The starting design is an antibody Fv that sits across a helix and adjoining loops of its target, human TAR RNA-binding protein 2. Read every binding effect here as a prediction drawn from computed structures, with nothing measured.

Target: GSSGSSGPVSPQQSECNPVGALQELVVQKGWRLPEYTVTQESGPAHRKEFTMTCRVERFIEIGSGTSKKLAKRNAAAKMLLRVSGPSSG

Starting design: VH: QVQLQQSGGGSVKPGGSLKLSCSASGFTSSIAGYSWVRQTPEKRLEWVASMFKFLPPVYPDTVKGRFTISRDTVKNIVYLQMSSLRSEDTAMYYCVRLSIGEQYWGQGTTVTVSS VL: DVLLTQTPLSLPVSLGEQASISCRSSQSLLSSNFYNGLEWYLQKPGQSPKLLIYKASNRFSGVPDRFSGSGSGTDFTLKISRVEAEDLGIYYCFQRGYTSSTFGGGTKLEIK

Structure prediction before any mutation:
């Protein structure tokens, strides 16, 4: 059986993962903290879309979402992939 | 007011084990990582372990598989478990806390591996 | 593995003179995972190492402006414009990588 009925506790990574992981990566690299700016807020009240810009050193990434928190998380995730090591990119 | 207080060093024979401790107090920043850096009797420095909360622990090949960094987040203690020790592991071991704009080193603890 | 080679091994100077220490990396630190992440440390007698310079050229908090770092890629230099007695000790370069970090062998700055 696959009925693993574990408690409802979400993984720690899923709560803070890309924003927290990016902060830790810049600390490891000796870089300044990421900077986030809301650069666009559009759409009707029941379907707002937010755009966040994430700046890390010379790098810039943009993420969008239906909340500022989600837009921030998406921007951080893109930045994390961009700066997270020797992968080709 | 901030402090990294180290303990757990000593002398062991080759093949032995030791667990080093680094107690952190007074720090207010929430995003921080810890590293262990050792200094040989010849004054060469070597990084030997790092860990953060979300990023996994990393080690150089010289100690990978023999050393394990870990932490007790309730007590704010960082550990270095050392196994299969060799004479080349003889060194002063420093605990280092790294956060944005801040870097602190503990006082060091001596590990001697000899027959 | 990144090998850092420092020269000279020993650098005698007179107080007030400029000192220059070189660090050479066996591979470029401009690749995407290093972002020119070379650091310089000073270890005074009886003390732990102290960070002076990060990202090749940025002075750490509290470090006097007579310390300057320069270079990129494989060749890096630390300069002390006017050596003072408290600057004596062993200088190390260090490359900070995500999965691997290495120190240079050290340069002892001492009085002529």

Binder residues are marked HC (heavy chain) or LC (light chain) and numbered sequentially along each chain, while unmarked residues are the target's. The HC loops lie against the helix around E24 and V27. The LC loops meet its end at Q28 and K29 and reach W31, E57 to F59, and P86. Each mutant is compared with the parent sequence, the best design so far.

How would you characterise binding after I to R at HC position 31, in CDR-H1, where isoleucine rests against Q23 and E24?

Result: Impaired binding is predicted. The mutant has no reliable pose, so contacts cannot explain why, but an acidic neighbour like E24 is no guarantee that arginine will fit.

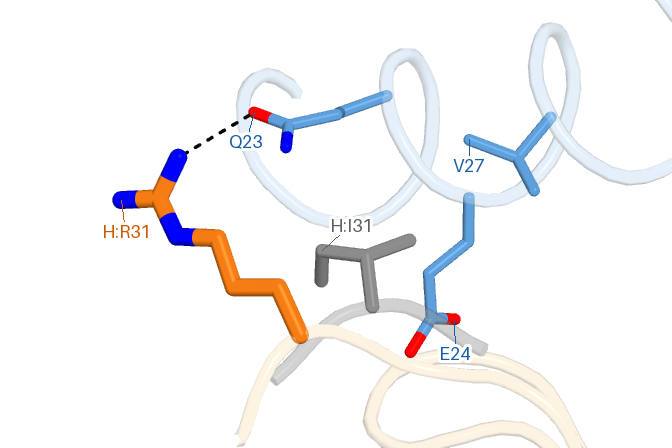
I to R at HC position 31 near Q23, E24 and V27, with the old side chain gray, the new one orange and target residues blue. The close-ups each come from a single predicted structure, whose polar contacts are dashed; some don't hold up in repeat predictions, and the text doesn't count them.

Which way would binding move with F to Y at HC position 54, in CDR-H2? The phenylalanine touches Q13, G20, A21 and E24, and its backbone hydrogen-bonds to E24.

Result: Upward, by prediction, so this mutant becomes the parent sequence. Tyrosine keeps the G20, A21 and E24 contacts and trades Q13 for N17, forming a hydrogen bond there. A ring with a polar tip seems to suit this partly polar patch.

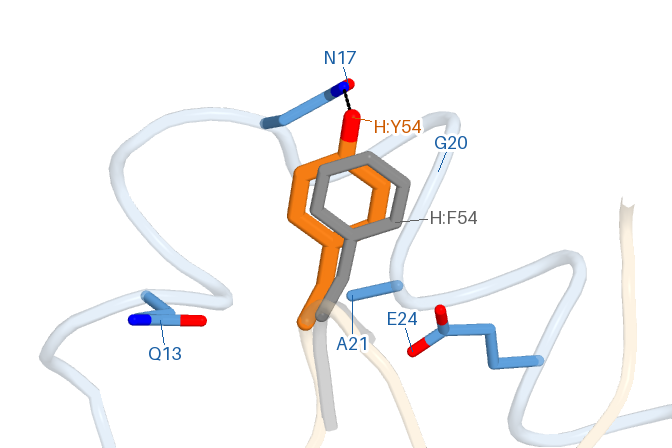
F to Y at HC position 54 near Q13, N17, G20, A21 and E24, with the old binder overlaid on the new pose.

Is the interaction likely to be reinforced by G to K at LC position 97, in CDR-L3, where the glycine backbone hydrogen-bonds to Q28?

Result: No, it is predicted to be badly undermined. Lysine only grazes K29, the pose shifts, and the Q28 bond and the LC Y98 contact with L25 disappear, despite new CDR-L1 contacts. The loop may need glycine's small size or flexibility.

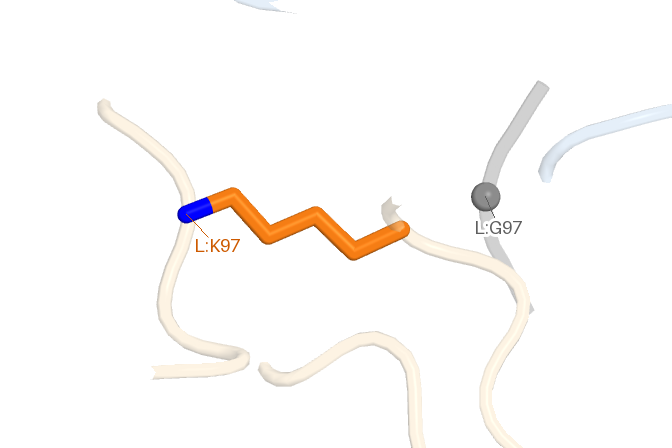
G to K at LC position 97, with no target residue close enough to draw.

What binding outcome follows Y to R at LC position 35, in CDR-L1? The tyrosine lies against W31, E57, R58 and F59, and its backbone bonds to W31.

Result: Severely impaired binding is predicted. Arginine merely brushes W31, and in the shifted pose LC R96 leaves Q28 and LC Y98 leaves L25. Positive charge may be unwelcome near R32 and R58, even with E57 close by.

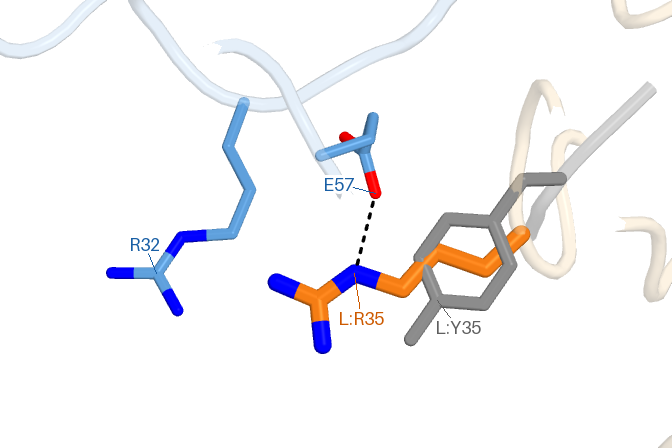
Y to R at LC position 35 near R32 and E57, with the old binder overlaid on the new pose.

If the parent sequence acquires G to V at HC position 33, a CDR-H1 site with no steady target contact, where does binding go?

Result: Upward, the prediction says, and the mutation is carried forward. Valine settles against E24 and V27, probably filling a gap with nonpolar surface. HC S50 and the LC Y98 backbone gain hydrogen bonds to Q28. Meanwhile HC F52 leaves V27, HC Y54 loses its N17 bond, and HC L55 loses its backbone bond to E24.

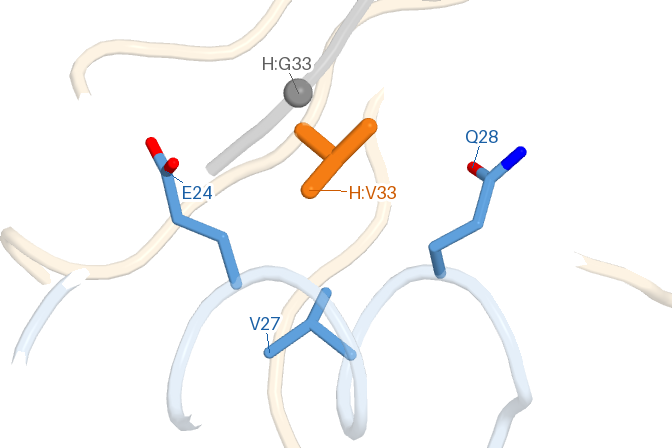
G to V at HC position 33 near E24, V27 and Q28.

Would S to H at LC position 32, in CDR-L1, reinforce the interaction? The serine now touches F59 and hydrogen-bonds to the R82 backbone.

Result: No, it is predicted to stay much as is. Histidine keeps F59, adds V83 and bonds to K29 through its backbone, which may offset losing the R82 bond.

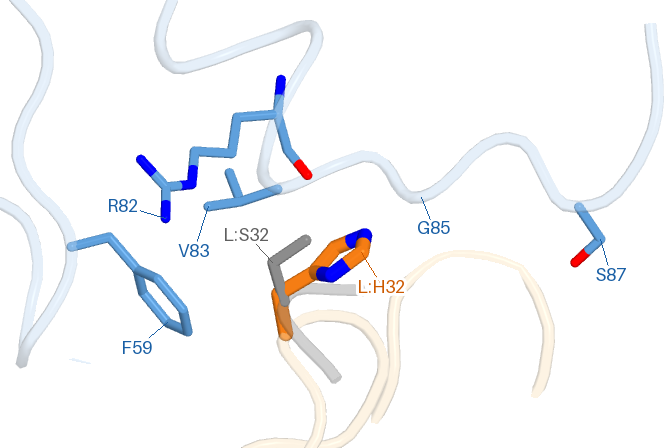
S to H at LC position 32 near F59, R82, V83, G85 and S87.

How would you describe binding after the reversal Y to F at HC position 54? The tyrosine covers N17, G20, A21 and E24, with backbone bonds to S14 and E24.

Result: Impaired binding is predicted. The pose shifts, placing phenylalanine against C16, N17, P18, A21 and L80, with a backbone bond to R73. LC Y35 and LC Y98 lose their backbone bonds. The hydroxyl thus seems useful even without the N17 bond, perhaps by keeping the ring out of a more hydrophobic site.

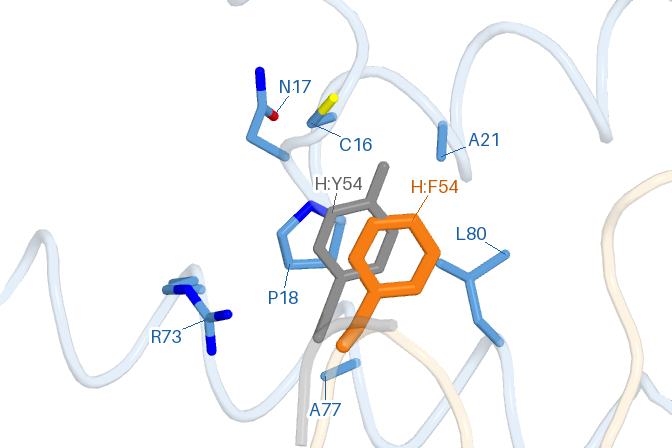
Y to F at HC position 54 near C16, N17, P18, A21, R73, A77 and L80, with the old binder overlaid on the new pose.

Suppose the parent sequence takes Y to N at LC position 54, a framework site that just grazes G30. Which way does binding move?

Result: Probably nowhere, as predicted binding stays about flat. Asparagine grazes G30 too, suggesting a peripheral position, although LC G97 loses its bond to Q28.

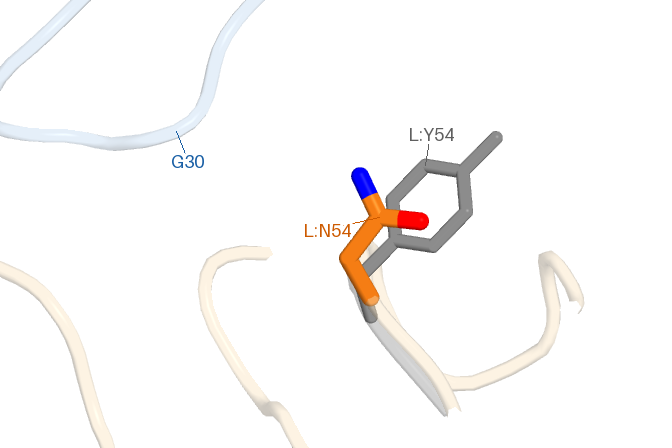
Y to N at LC position 54 near G30.

Is the interaction strengthened by N to S at LC position 33, in CDR-L1? The asparagine touches P86, and its backbone bonds to K29.

Result: No, little change is predicted. Serine retains the K29 bond and exchanges the P86 contact for a hydrogen bond to the G85 backbone, apparently an even trade.

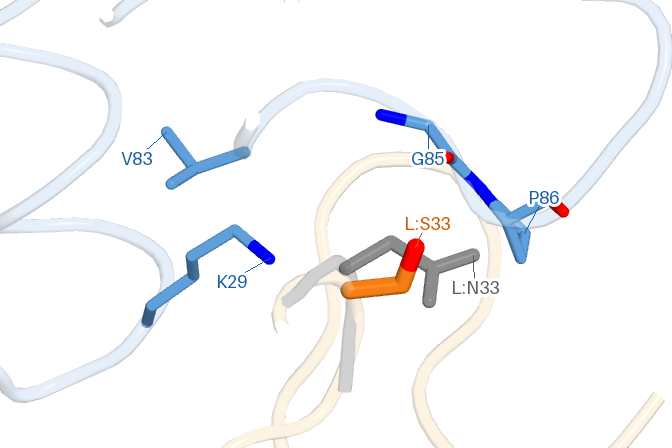
N to S at LC position 33 near K29, V83, G85 and P86.

What is the binding outcome of S to A at LC position 32, where serine meets F59 and bonds to the R82 backbone?

Result: Essentially unchanged binding is predicted. Like histidine, alanine touches F59 and V83 and makes a backbone bond to K29. The serine hydroxyl appears dispensable.

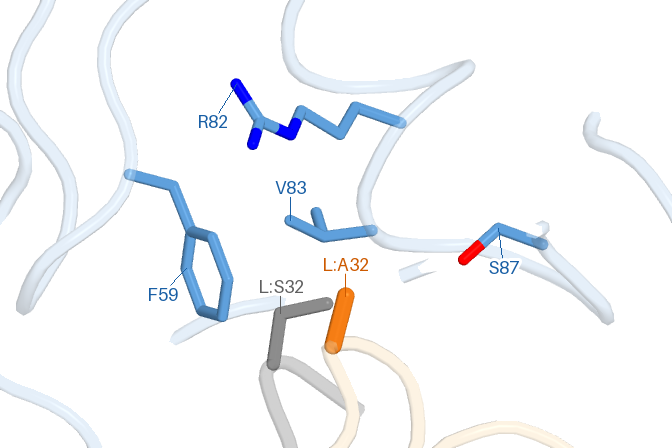
S to A at LC position 32 near F59, R82, V83 and S87.

Where would binding go with Y to Q at LC position 35, replacing the ring that spans W31 and E57 to F59?

Result: It stays roughly flat in the prediction. Glutamine keeps W31 and E57 in a shifted pose. LC S32 and LC N33 lose their bonds to R82 and K29, while LC Y98 reaches K29. The ring seems optional, so arginine's trouble more likely comes from its charge or length.

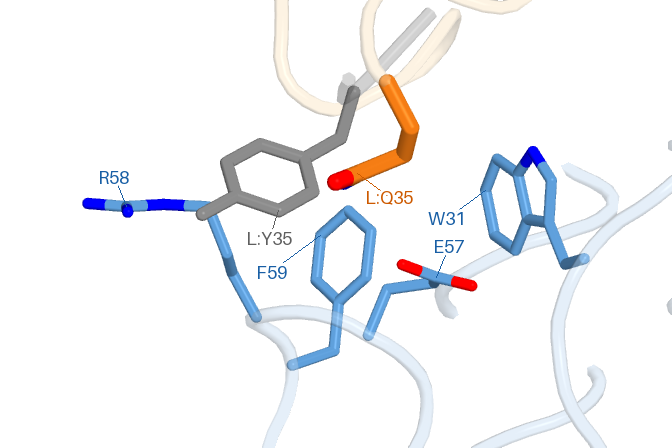
Y to Q at LC position 35 near W31, E57, R58 and F59.

Is the interaction likely to gain from Y to R at HC position 54, where tyrosine lies along N17, G20, A21 and E24?

Result: No, it is predicted to suffer heavily, and no dependable pose emerges. A flexible, charged chain is presumably a poor substitute for a flat ring over the small G20 and A21.

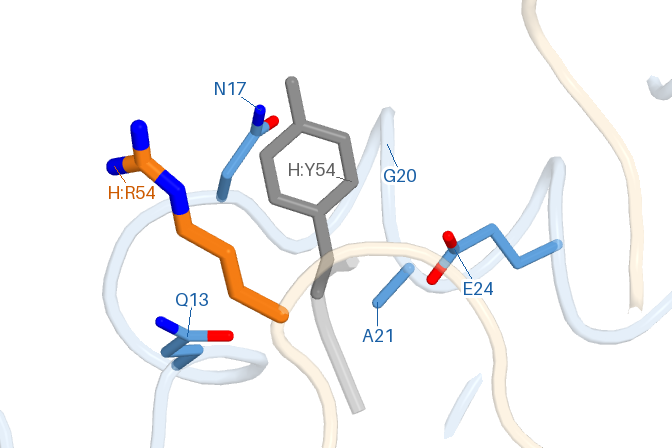
Y to R at HC position 54 near Q13, N17, G20, A21 and E24, with the mutant overlaid on the earlier pose.

How would you characterise binding after V to T at HC position 58, in CDR-H2, where valine only brushes Q28?

Result: Greatly impaired binding is predicted, with no trustworthy pose. So light a contact does not explain this, though valine may help support the loop.

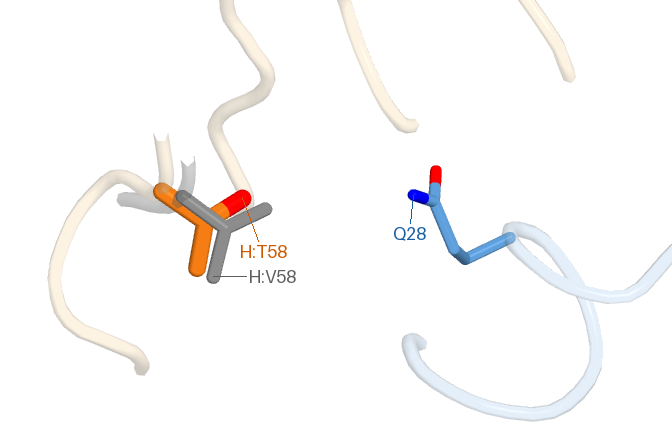
V to T at HC position 58 near Q28, with the mutant overlaid on the earlier pose.

In which direction would K to N at HC position 53, in CDR-H2, send binding? The lysine bonds to E24 through its backbone.

Result: Sharply downward, by prediction, and the pose is uncertain. Asparagine could in principle make the same backbone bond, so lysine's charge or its effect on loop shape may matter.

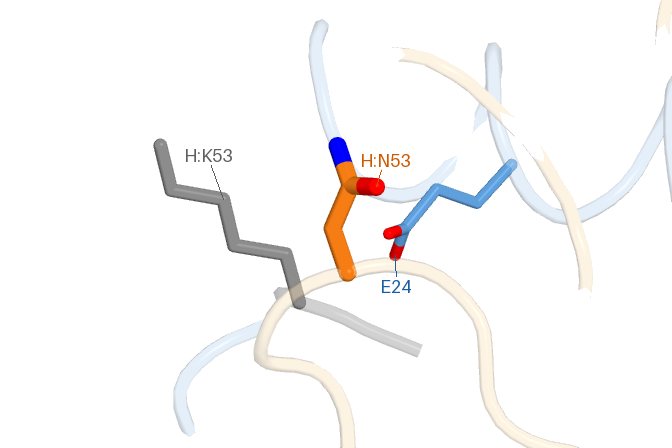
K to N at HC position 53 near E24, with the mutant overlaid on the earlier pose.

Does R to W at LC position 96, in CDR-L3, reinforce the interaction? The arginine lies against Q28 and K29.

Result: No, it is predicted to be undermined. Tryptophan keeps both contacts and bonds to the Q28 backbone, but LC Y35 loses its backbone bond to W31, and LC G97 and LC Y98 lose theirs to Q28. The rigid ring may displace its neighbours.

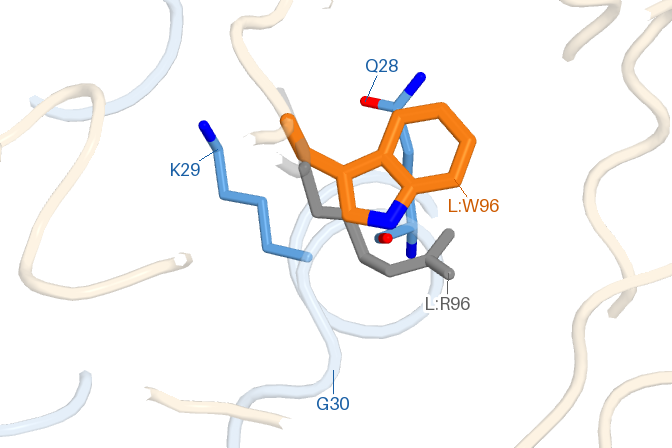
R to W at LC position 96 near Q28, K29 and G30.

What binding outcome follows F to L at HC position 52, in CDR-H2, where phenylalanine presses on E24 and Q28?

Result: Severely impaired binding is predicted. Leucine reaches only E24, and although HC V33 picks up Q28, the ring's broad face appears hard to replace.

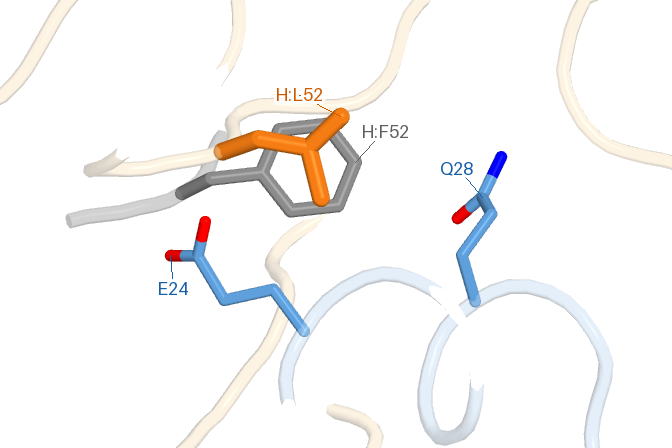
F to L at HC position 52 near E24 and Q28.

The best design carries F to Y at HC position 54 and G to V at HC position 33. It is predicted to bind far better than the starting design, with moderate confidence in the modelled interface.

Final design: VH: QVQLQQSGGGSVKPGGSLKLSCSASGFTSSIAVYSWVRQTPEKRLEWVASMFKYLPPVYPDTVKGRFTISRDTVKNIVYLQMSSLRSEDTAMYYCVRLSIGEQYWGQGTTVTVSS VL: DVLLTQTPLSLPVSLGEQASISCRSSQSLLSSNFYNGLEWYLQKPGQSPKLLIYKASNRFSGVPDRFSGSGSGTDFTLKISRVEAEDLGIYYCFQRGYTSSTFGGGTKLEIK

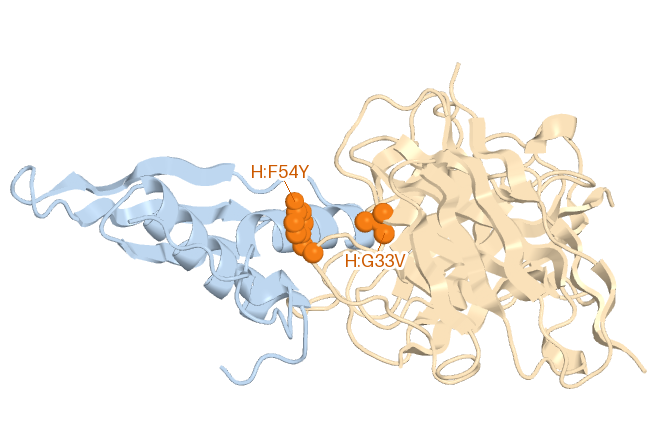
The final complex, with the target pale blue, the binder pale orange and the side chains that differ from the start as orange spheres.

For this target, the predictions favor close packing along the helix from G20 to Q28. That means tyrosine at HC position 54 over G20 and A21, a compact nonpolar valine at HC position 33 against E24 and V27, and an aromatic ring at HC position 52 across E24 and Q28. They also favor keeping HC I31, HC K53 and HC V58, along with LC R96 and LC G97 beside Q28.

LC positions 32, 33 and 54 look tolerant, and LC position 35 accepts a neutral tyrosine or glutamine against W31. The changes to avoid are arginine at HC positions 31 and 54 or LC position 35, lysine at LC position 97, a bulky ring at LC position 96, and a smaller side chain at HC position 52.